Q: The target is a Dabb family protein from Vibrio: MKFKASAEPSEIEKLKGLFASMPDKVDGVLSVEWGENDSPEGKNQGYSHSVLMTFSDEKGRQNYLPHSEHEVLKKVFRPLLEDIVVFDYTI

The starting binder is a nanobody: QVQLQESGGGLVQPGGSLRLSCAASGSSISLYTMGWYRQDPGKGRELVALITRGGLPYYAGSVKGRFTISRDNAKNTVYLEMSSLKPEDTAVYYCNAEKDTDGLRAIEFWGQGTQVTVSS

Computed backbone of the complex, before any changes:
């Protein structure tokens, strides 16, 4: 995630809390991890924060994508985010 | 494609109550996540409350427990019921309709705003 310069730290903290609440609100969301870039290499290209969301299976992800709680999350983060890179994988 | 008209603003005393209405025309609000924002002078618009297409509400922490958002798709109208009003709730309140395009972006429509003033 790359935040707009206008995004206040308190707004970013509210967004963090909202992401952290997803496992309790959405069946099929197992966990959410939030991290800030601390690499000394400077290769983050202005993307300062990462969210790792883990789903029970593909149905869990399919349930999450159209879910009302995901609609809330998107409406909250759109004013804060300049850009996002989404990378999904299965293990 | 949707036009929004707010009403119900005015002057109230601290601790008072007020109901804002947002009447929509041109399209059904059933297609949109609806919201109320407010604007202090010299700042951007702050999210107050939103309600999803399925009726799930979300509130800013400063208004949670005092404000209630609701939608009536049959009347094409969104409401904000405000109680226990404080002087810091004084602002212009804007109705917003939002349709997701690619997850990061949305098409947004705004009303003209209605003034709420909380003063003794």
């Amino acid at each position: 995630m790359k935040f707009k310069a206008s995004a206040e730290p308190s707004e970013i903290e509210k967004l963090k809390g909202l992401f952290a609440s997803m496992p309790d609100k959405v069946d099929g969301v197992l966990s959410v991890e939030w991290g800030e870039n601390d690499s000394p290499e400077g290769k983050n290209q202005g993307y300062s924060h990462s969210v790792l969301m883990t789903f029970s299976d593909e149905k869990g992800r399919q349930n999450y994508l159209p879910h009302s709680e995901h609609e809330v999350l998107k409406k909250v983060f759109r004013p804060l985010l300049e850009d996002i890179v989404v990378f999904d994988y299965t293990i | 494609q949707v036009q929004l008209q707010e009403s119900g603003g005015g002057l109230v005393q601290p601790g008072g109550s007020l109901r804002l209405s947002c009447a929509a025309s041109g399209s059904s609000i059933s297609l949109y996540t609806m919201g109320w924002y407010r604007q202090d002078p010299g700042k951007g618009r702050e999210l107050v409350a939103l309600i999803t297409r399925g009726g799930l509400p979300y509130y800013a922490g400063s208004v949670k427990g005092r404000f209630t958002i609701s939608r009536d798709n049959a009347k094409n109208t969104v409401y904000l019921e405000m109680s226990s009003l404080k002087p810091e709730d004084t602002a212009v309140y804007y109705c917003n309709a939002e349709k997701d395009t690619d997850g990061l972006r949305a098409i947004e429509f705004w009303g003209q705003g209605t003034q709420v003033t909380v003063s003794s």

Where do they meet?

A: Mainly along a helical stretch of the target from Ser68 to Arg78, and the loop after it. The site offers positive charges at Lys74, Lys75 and Arg78, a negative one at Glu71, and hydrophobic surface at Val72, Phe77, Leu81 and Ile84. Numbering runs sequentially along each chain, without an antibody scheme. The complexes are computer models, so structures and outcomes alike are predicted rather than measured.

Q: How does Thr33→Gly + Asn96→His + Arg105→Lys in the binder fare?

A: Thr33 in CDR1 hydrogen-bonds to target Glu71 and rests against Lys75. In CDR3, Asn96 hydrogen-bonds to that lysine, and Arg105 makes a backbone hydrogen bond with target Arg78. The design ranks lower than the start. It has no reliable placement on the target, so its contacts are unknown, though lost polar pairing is a plausible cause.

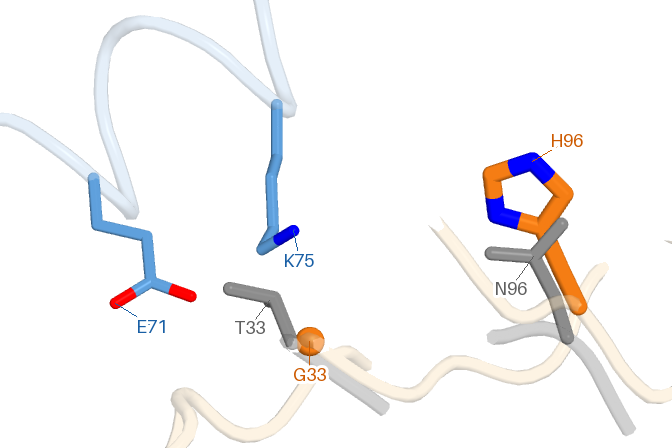
Thr33→Gly + Asn96→His near target Glu71 and Lys75, with old side chains gray, new ones orange and target residues blue. Throughout, dashed lines are the polar contacts of just the one model drawn; the discussion ignores those that don't recur across predictions.

Q: What about Asp100→Tyr + Gly103→Trp?

A: Both are in CDR3. Asp100 forms salt bridges with target Lys74 and Arg78, while Gly103 only brushes those residues and Phe77. This ranks below the start, with an uncertain pose. Tyrosine cannot replace the negative charge, and the large rings may be hard to accommodate.

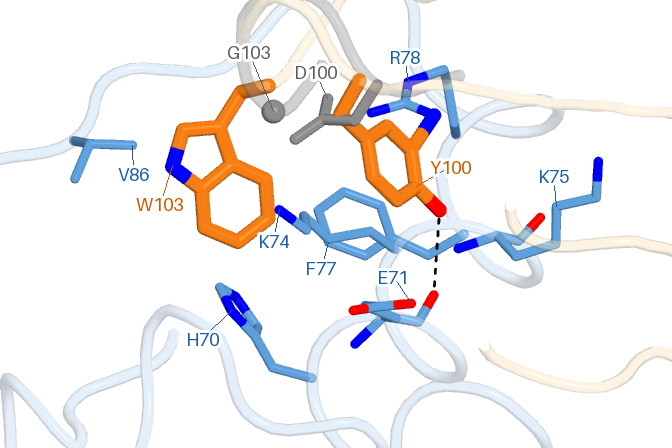
Asp100→Tyr + Gly103→Trp beside target Lys74, Phe77 and Arg78.

Q: And Gly103→Glu + Leu104→Glu + Arg105→Ile?

A: Between the lightly engaged Gly103 and the backbone bond at Arg105, Leu104 lies against target Leu81, Asp83 and Ile84. The design ranks lower, and its contacts cannot be read. Glutamate at 104 would plausibly be a poor match for a partly hydrophobic patch that already carries an acid.

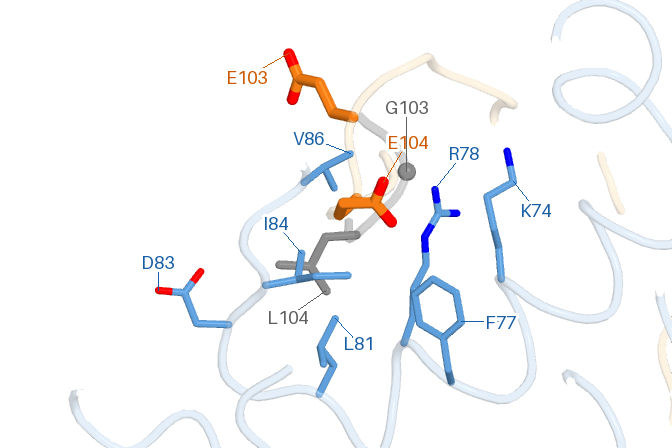
Gly103→Glu + Leu104→Glu near target Phe77, Leu81, Asp83 and Ile84.

Q: What happens with Thr33→Leu + Arg105→Pro?

A: These residues hydrogen-bond to target Glu71 and Arg78, respectively. The pair ranks lower and yields no dependable complex. Leucine lacks threonine's hydroxyl, and proline restricts the backbone, so either could be responsible.

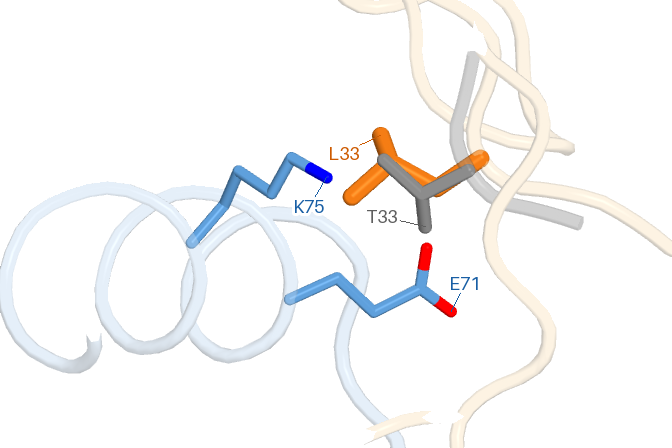
Thr33→Leu beside target Glu71 and Lys75.

Q: How about Tyr58→Ala + Asp100→Glu?

A: Tyr58 in CDR2 leans on target Leu18, Val72 and Val76, and Asp100 pairs with target Lys74 and Arg78. This design ranks higher and becomes the running best, so both mutations carry forward.

Glu100 keeps the salt bridges, and Ala58 sits against target Ser68. Binder Pro57 gains a backbone hydrogen bond to that serine, and binder Leu50 now reaches both it and Glu71. In exchange, binder Thr33 loses its hold on target Glu71 and Lys75, and binder Tyr37 its packing against that lysine. Removing the ring may let CDR2 settle closer to the serine, but neither mutation is tested alone.

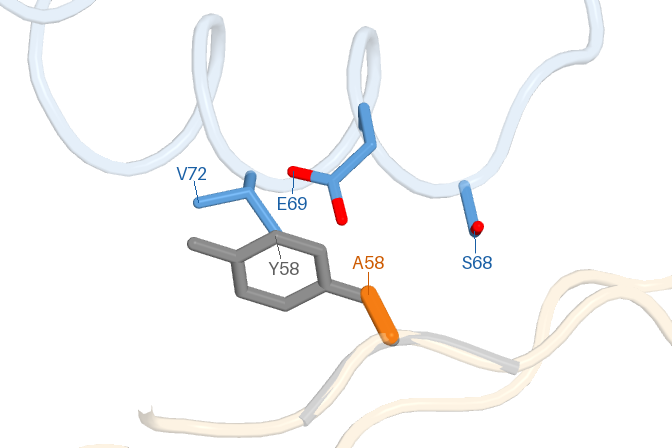
Tyr58→Ala near target Ser68, Glu69 and Val72, with the old binder laid onto the new pose.

Q: From there, what does Leu50→Arg + Leu104→Ser do?

A: Leu50 in CDR2 nestles among target Ser68, Glu71, Val72 and Lys75, while Leu104 now meets target Phe77, Leu81 and Asp83. The design ranks far lower, with no trustworthy pose. Both swaps give up hydrophobic side chains, and the arginine could also be repelled by the target's Lys75.

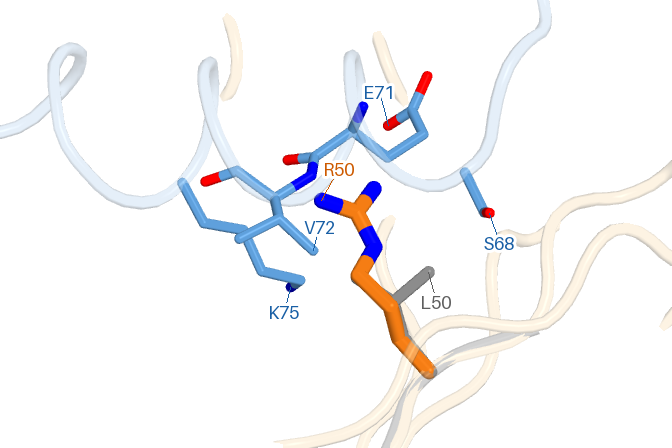
Leu50→Arg laid onto the earlier pose, among target Ser68, Glu71, Val72 and Lys75.

Q: And Pro57→His + Ala58→Leu?

A: Both residues engage target Ser68, the proline through its backbone. This ranks far below the running best. The complex is poorly defined, but losing proline's rigidity or adding bulk beside it could disturb the close approach of CDR2.

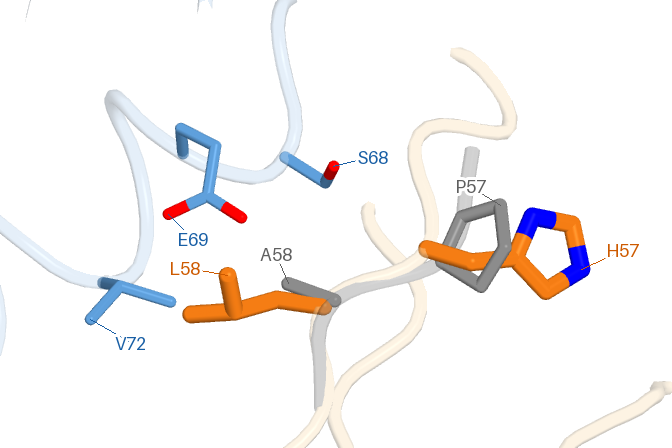
Pro57→His + Ala58→Leu laid onto the earlier pose, near target Ser68, Glu69 and Val72.

Q: What comes of Ala58→Tyr + Gly103→Glu + Arg105→Asn?

A: Ala58 contacts target Ser68, while Gly103 and Arg105 merely graze target Phe77 and Arg78, respectively. The design ranks lower.

Tyr58 returns to target Leu18, Val72 and Val76, and binder Thr33, Thr52 and Arg53 regain their contacts with target Glu71. However, the contacts recently gained by binder Leu50 and Pro57 disappear, and Glu103 and Asn105 make only faint ones. This supports the idea that position 58 governs how CDR2 sits, although the other mutations may share in the drop.

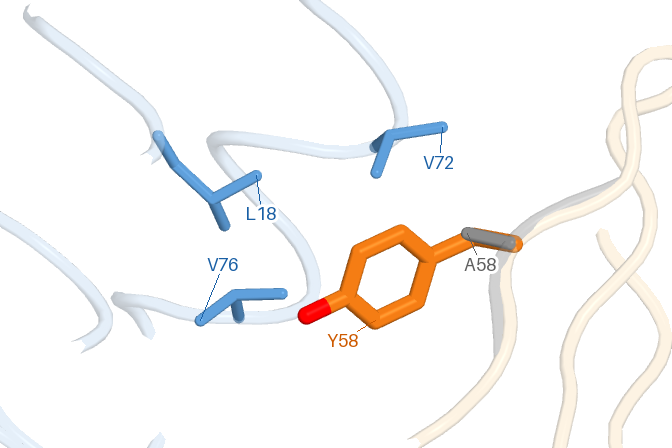
Ala58→Tyr near target Leu18, Val72 and Val76, with the old binder laid onto the new pose.

Q: What about Pro57→Ala + Glu100→Thr?

A: Pro57 supplies the backbone bond to target Ser68, and Glu100 the salt bridges to target Lys74 and Arg78. The result ranks far lower and cannot be placed reliably. Short, neutral threonine cannot form those bridges, which is a likely cost, and alanine may also loosen CDR2.

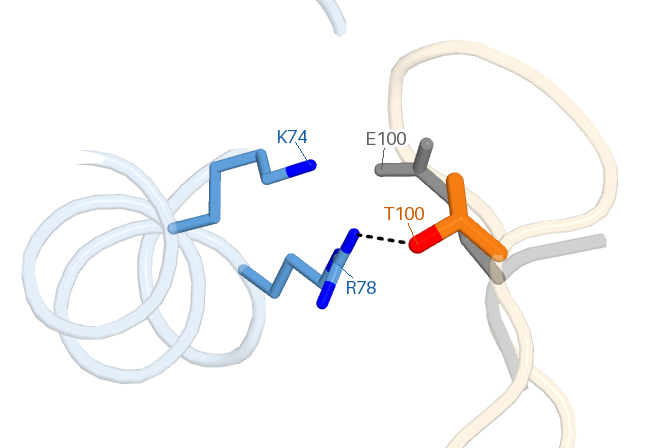
Glu100→Thr beside target Lys74 and Arg78.

Q: How does Thr33→Val + Leu104→Pro turn out?

A: Thr33 now only skims target Glu71, whereas Leu104 presses against target Phe77, Leu81 and Asp83. The design ranks far lower, and its pose is unresolved. Proline is the likelier culprit, since it shortens a contacting side chain and constrains CDR3.

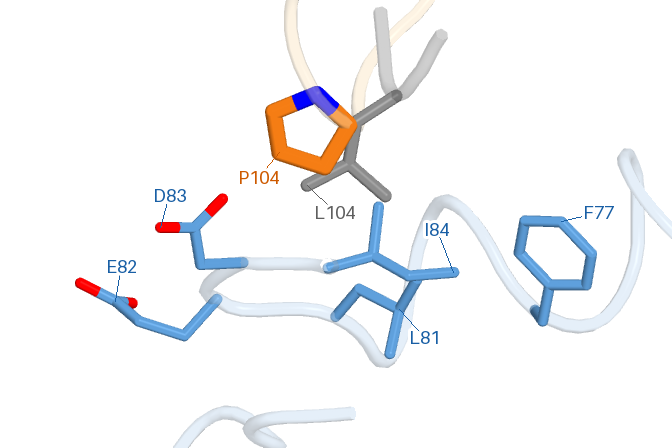
Leu104→Pro near target Phe77, Leu81, Asp83 and Ile84.

Q: And Ala58→Val + Leu104→Ile?

A: Ala58 lies against target Ser68, and Leu104 against the patch around target Leu81. Despite the conservative chemistry, this ranks far lower, with no clear pose. Both new side chains branch next to the backbone, so shape may matter as well as hydrophobicity at one or both positions.

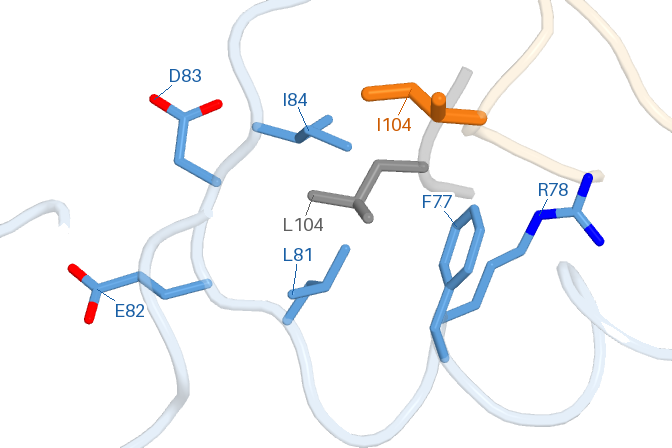
Leu104→Ile near target Phe77, Leu81, Asp83 and Ile84.

Q: What does Leu56→Met + Arg105→His do?

A: Leu56 in CDR2 hardly reaches target Pro66, His67 and Ser68, and Arg105 just brushes target Arg78. The design ranks higher, and both mutations join the running best.

Met56 rests against target His67 and Ser68, His105 stays peripheral, and binder Glu100 adds packing against target Arg78. The longer, more flexible methionine may fit this edge of the site better, though its effect is not separated from the histidine's.

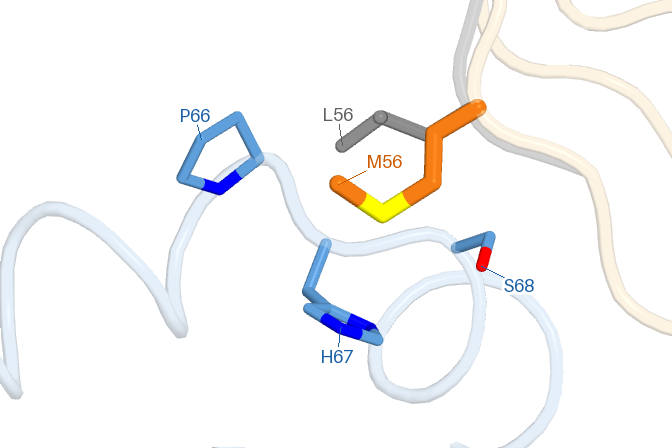
Leu56→Met beside target Pro66, His67 and Ser68.

Q: How about Glu98→Asp + Thr101→Ile?

A: In CDR3, Glu98 forms salt bridges with target Lys75 and Arg78, close to the like charge of Glu71. Thr101 has no consistent contact. This ranks about level with the running best, which stays as it is. Asp98 makes the same contacts and Ile101 finds no steady partner, which probably explains the tie.

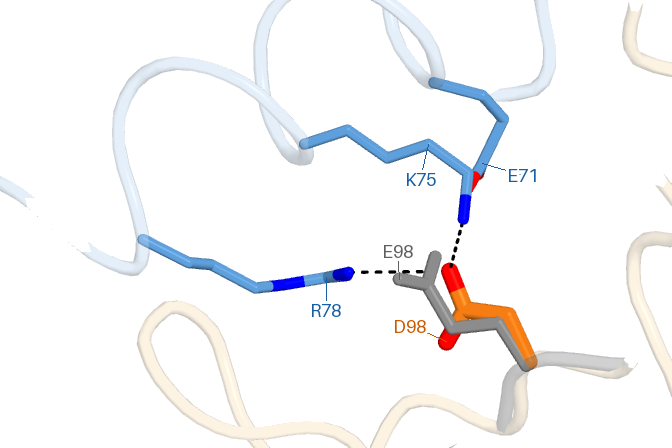
Glu98→Asp among target Glu71, Lys75 and Arg78.

Q: And Leu50→Tyr + Gly103→Leu + Leu104→Ala?

A: Leu50 covers the helix around target Val72, Gly103 grazes target Phe77, and Leu104 contacts that ring and the following loop. The design ranks far lower, leaving no credible complex to inspect. Tyrosine may crowd the helix while alanine leaves a gap, so little can be concluded about Leu103.

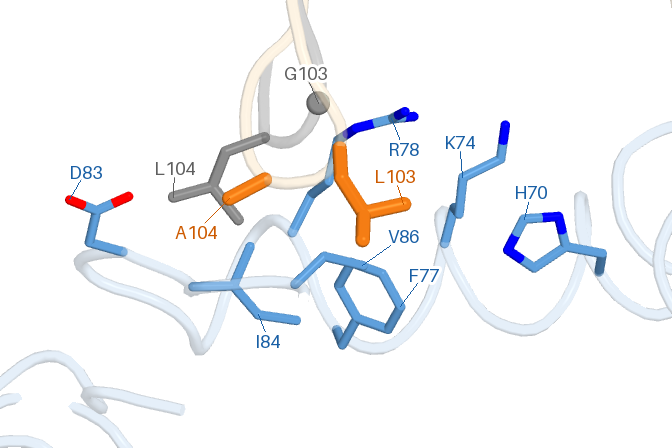
Gly103→Leu + Leu104→Ala near target Phe77, Arg78, Asp83 and Ile84.

Q: What happens with Thr33→Tyr + Pro57→Ala + Leu104→Val?

A: Thr33 lightly touches target Glu71, Pro57 bonds to target Ser68, and Leu104 meets target Phe77, Leu81 and Asp83. This ranks far below the running best, and its placement is uncertain. Valine may be too short for the leucine's patch, but either of the other mutations could contribute.

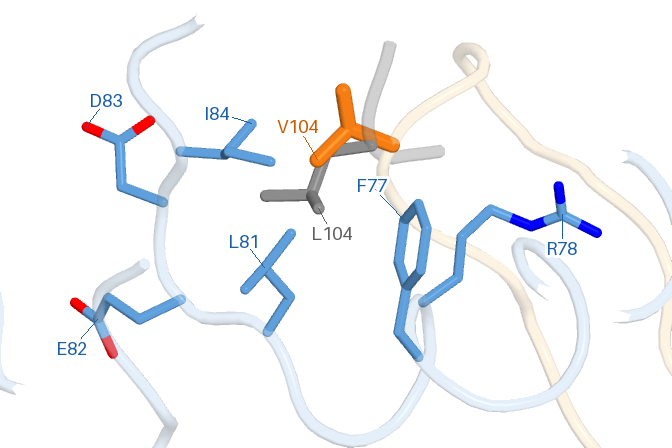
Leu104→Val near target Phe77, Leu81, Asp83 and Ile84.

Q: What about Glu98→Asp + Thr101→Ile + Gly103→Ile?

A: Glu98 pairs with target Lys75 and Arg78, Thr101 lacks a steady partner, and Gly103 scarcely reaches target Phe77. The design ranks higher and becomes the running best.

Ile103 fits against target Phe77 and Ile84, and both it and binder Asp102 make backbone hydrogen bonds to target Arg78. Contacts at 98 and 101 are unchanged, while binder Glu100 loses its packing against that arginine and comes near the like charge of target Glu71. Since Glu98→Asp + Thr101→Ile only ties, the gain points to Gly103→Ile, at least in this background. Isoleucine probably covers hydrophobic surface that glycine leaves open.

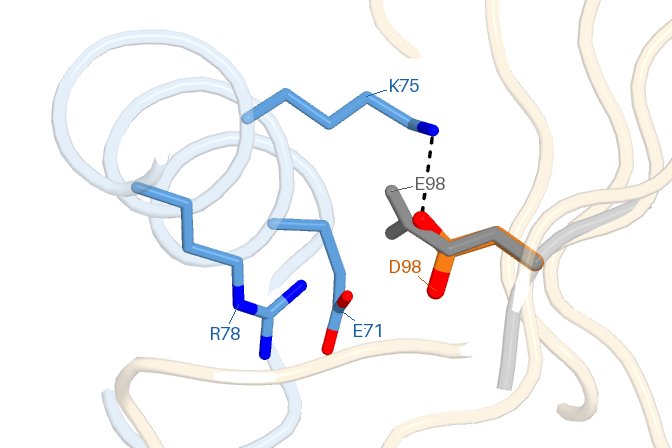
Glu98→Asp beside target Glu71, Lys75 and Arg78.

Q: Which design is best overall?

A: That one, with this sequence: QVQLQESGGGLVQPGGSLRLSCAASGSSISLYTMGWYRQDPGKGRELVALITRGGMPAYAGSVKGRFTISRDNAKNTVYLEMSSLKPEDTAVYYCNADKEIDILHAIEFWGQGTQVTVSS

It carries Leu56→Met + Tyr58→Ala + Glu98→Asp + Asp100→Glu + Thr101→Ile + Gly103→Ile + Arg105→His. It ranks far higher than the start, with moderate confidence in its predicted interface.

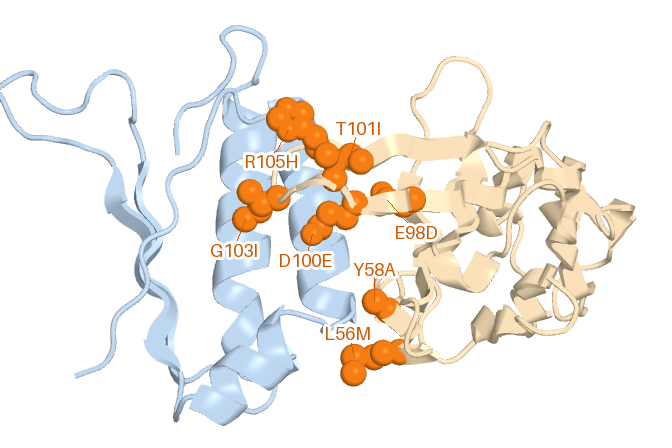
The whole final complex, with the target pale blue, the binder pale orange and side chains that differ from the start as orange spheres.

Q: So what does this target want from a binder?

A: The predictions favor acids at binder positions 98 and 100, facing target Lys74, Lys75 and Arg78. The target's Lys75 is also held by hydrogen bonds from binder Tyr37 and Asn96 and a salt bridge from Glu108.

They favor hydrophobic side chains on either side of those charges. Binder Ile103 and Leu104 cover the patch formed by target Phe77, Leu81 and Ile84, while binder Leu47 and Leu50 cover target Val72. Around target Ser68, the preferred CDR2 has Met56, Pro57 and a small Ala58.

They disfavor removing the charge at 100, enlarging Ala58, or replacing Thr33, Leu50, Pro57 or Leu104, though each warning rests on combined mutations. The most repeated concerns Leu104: every design that replaces it ranks lower, even when the substitute is isoleucine or valine.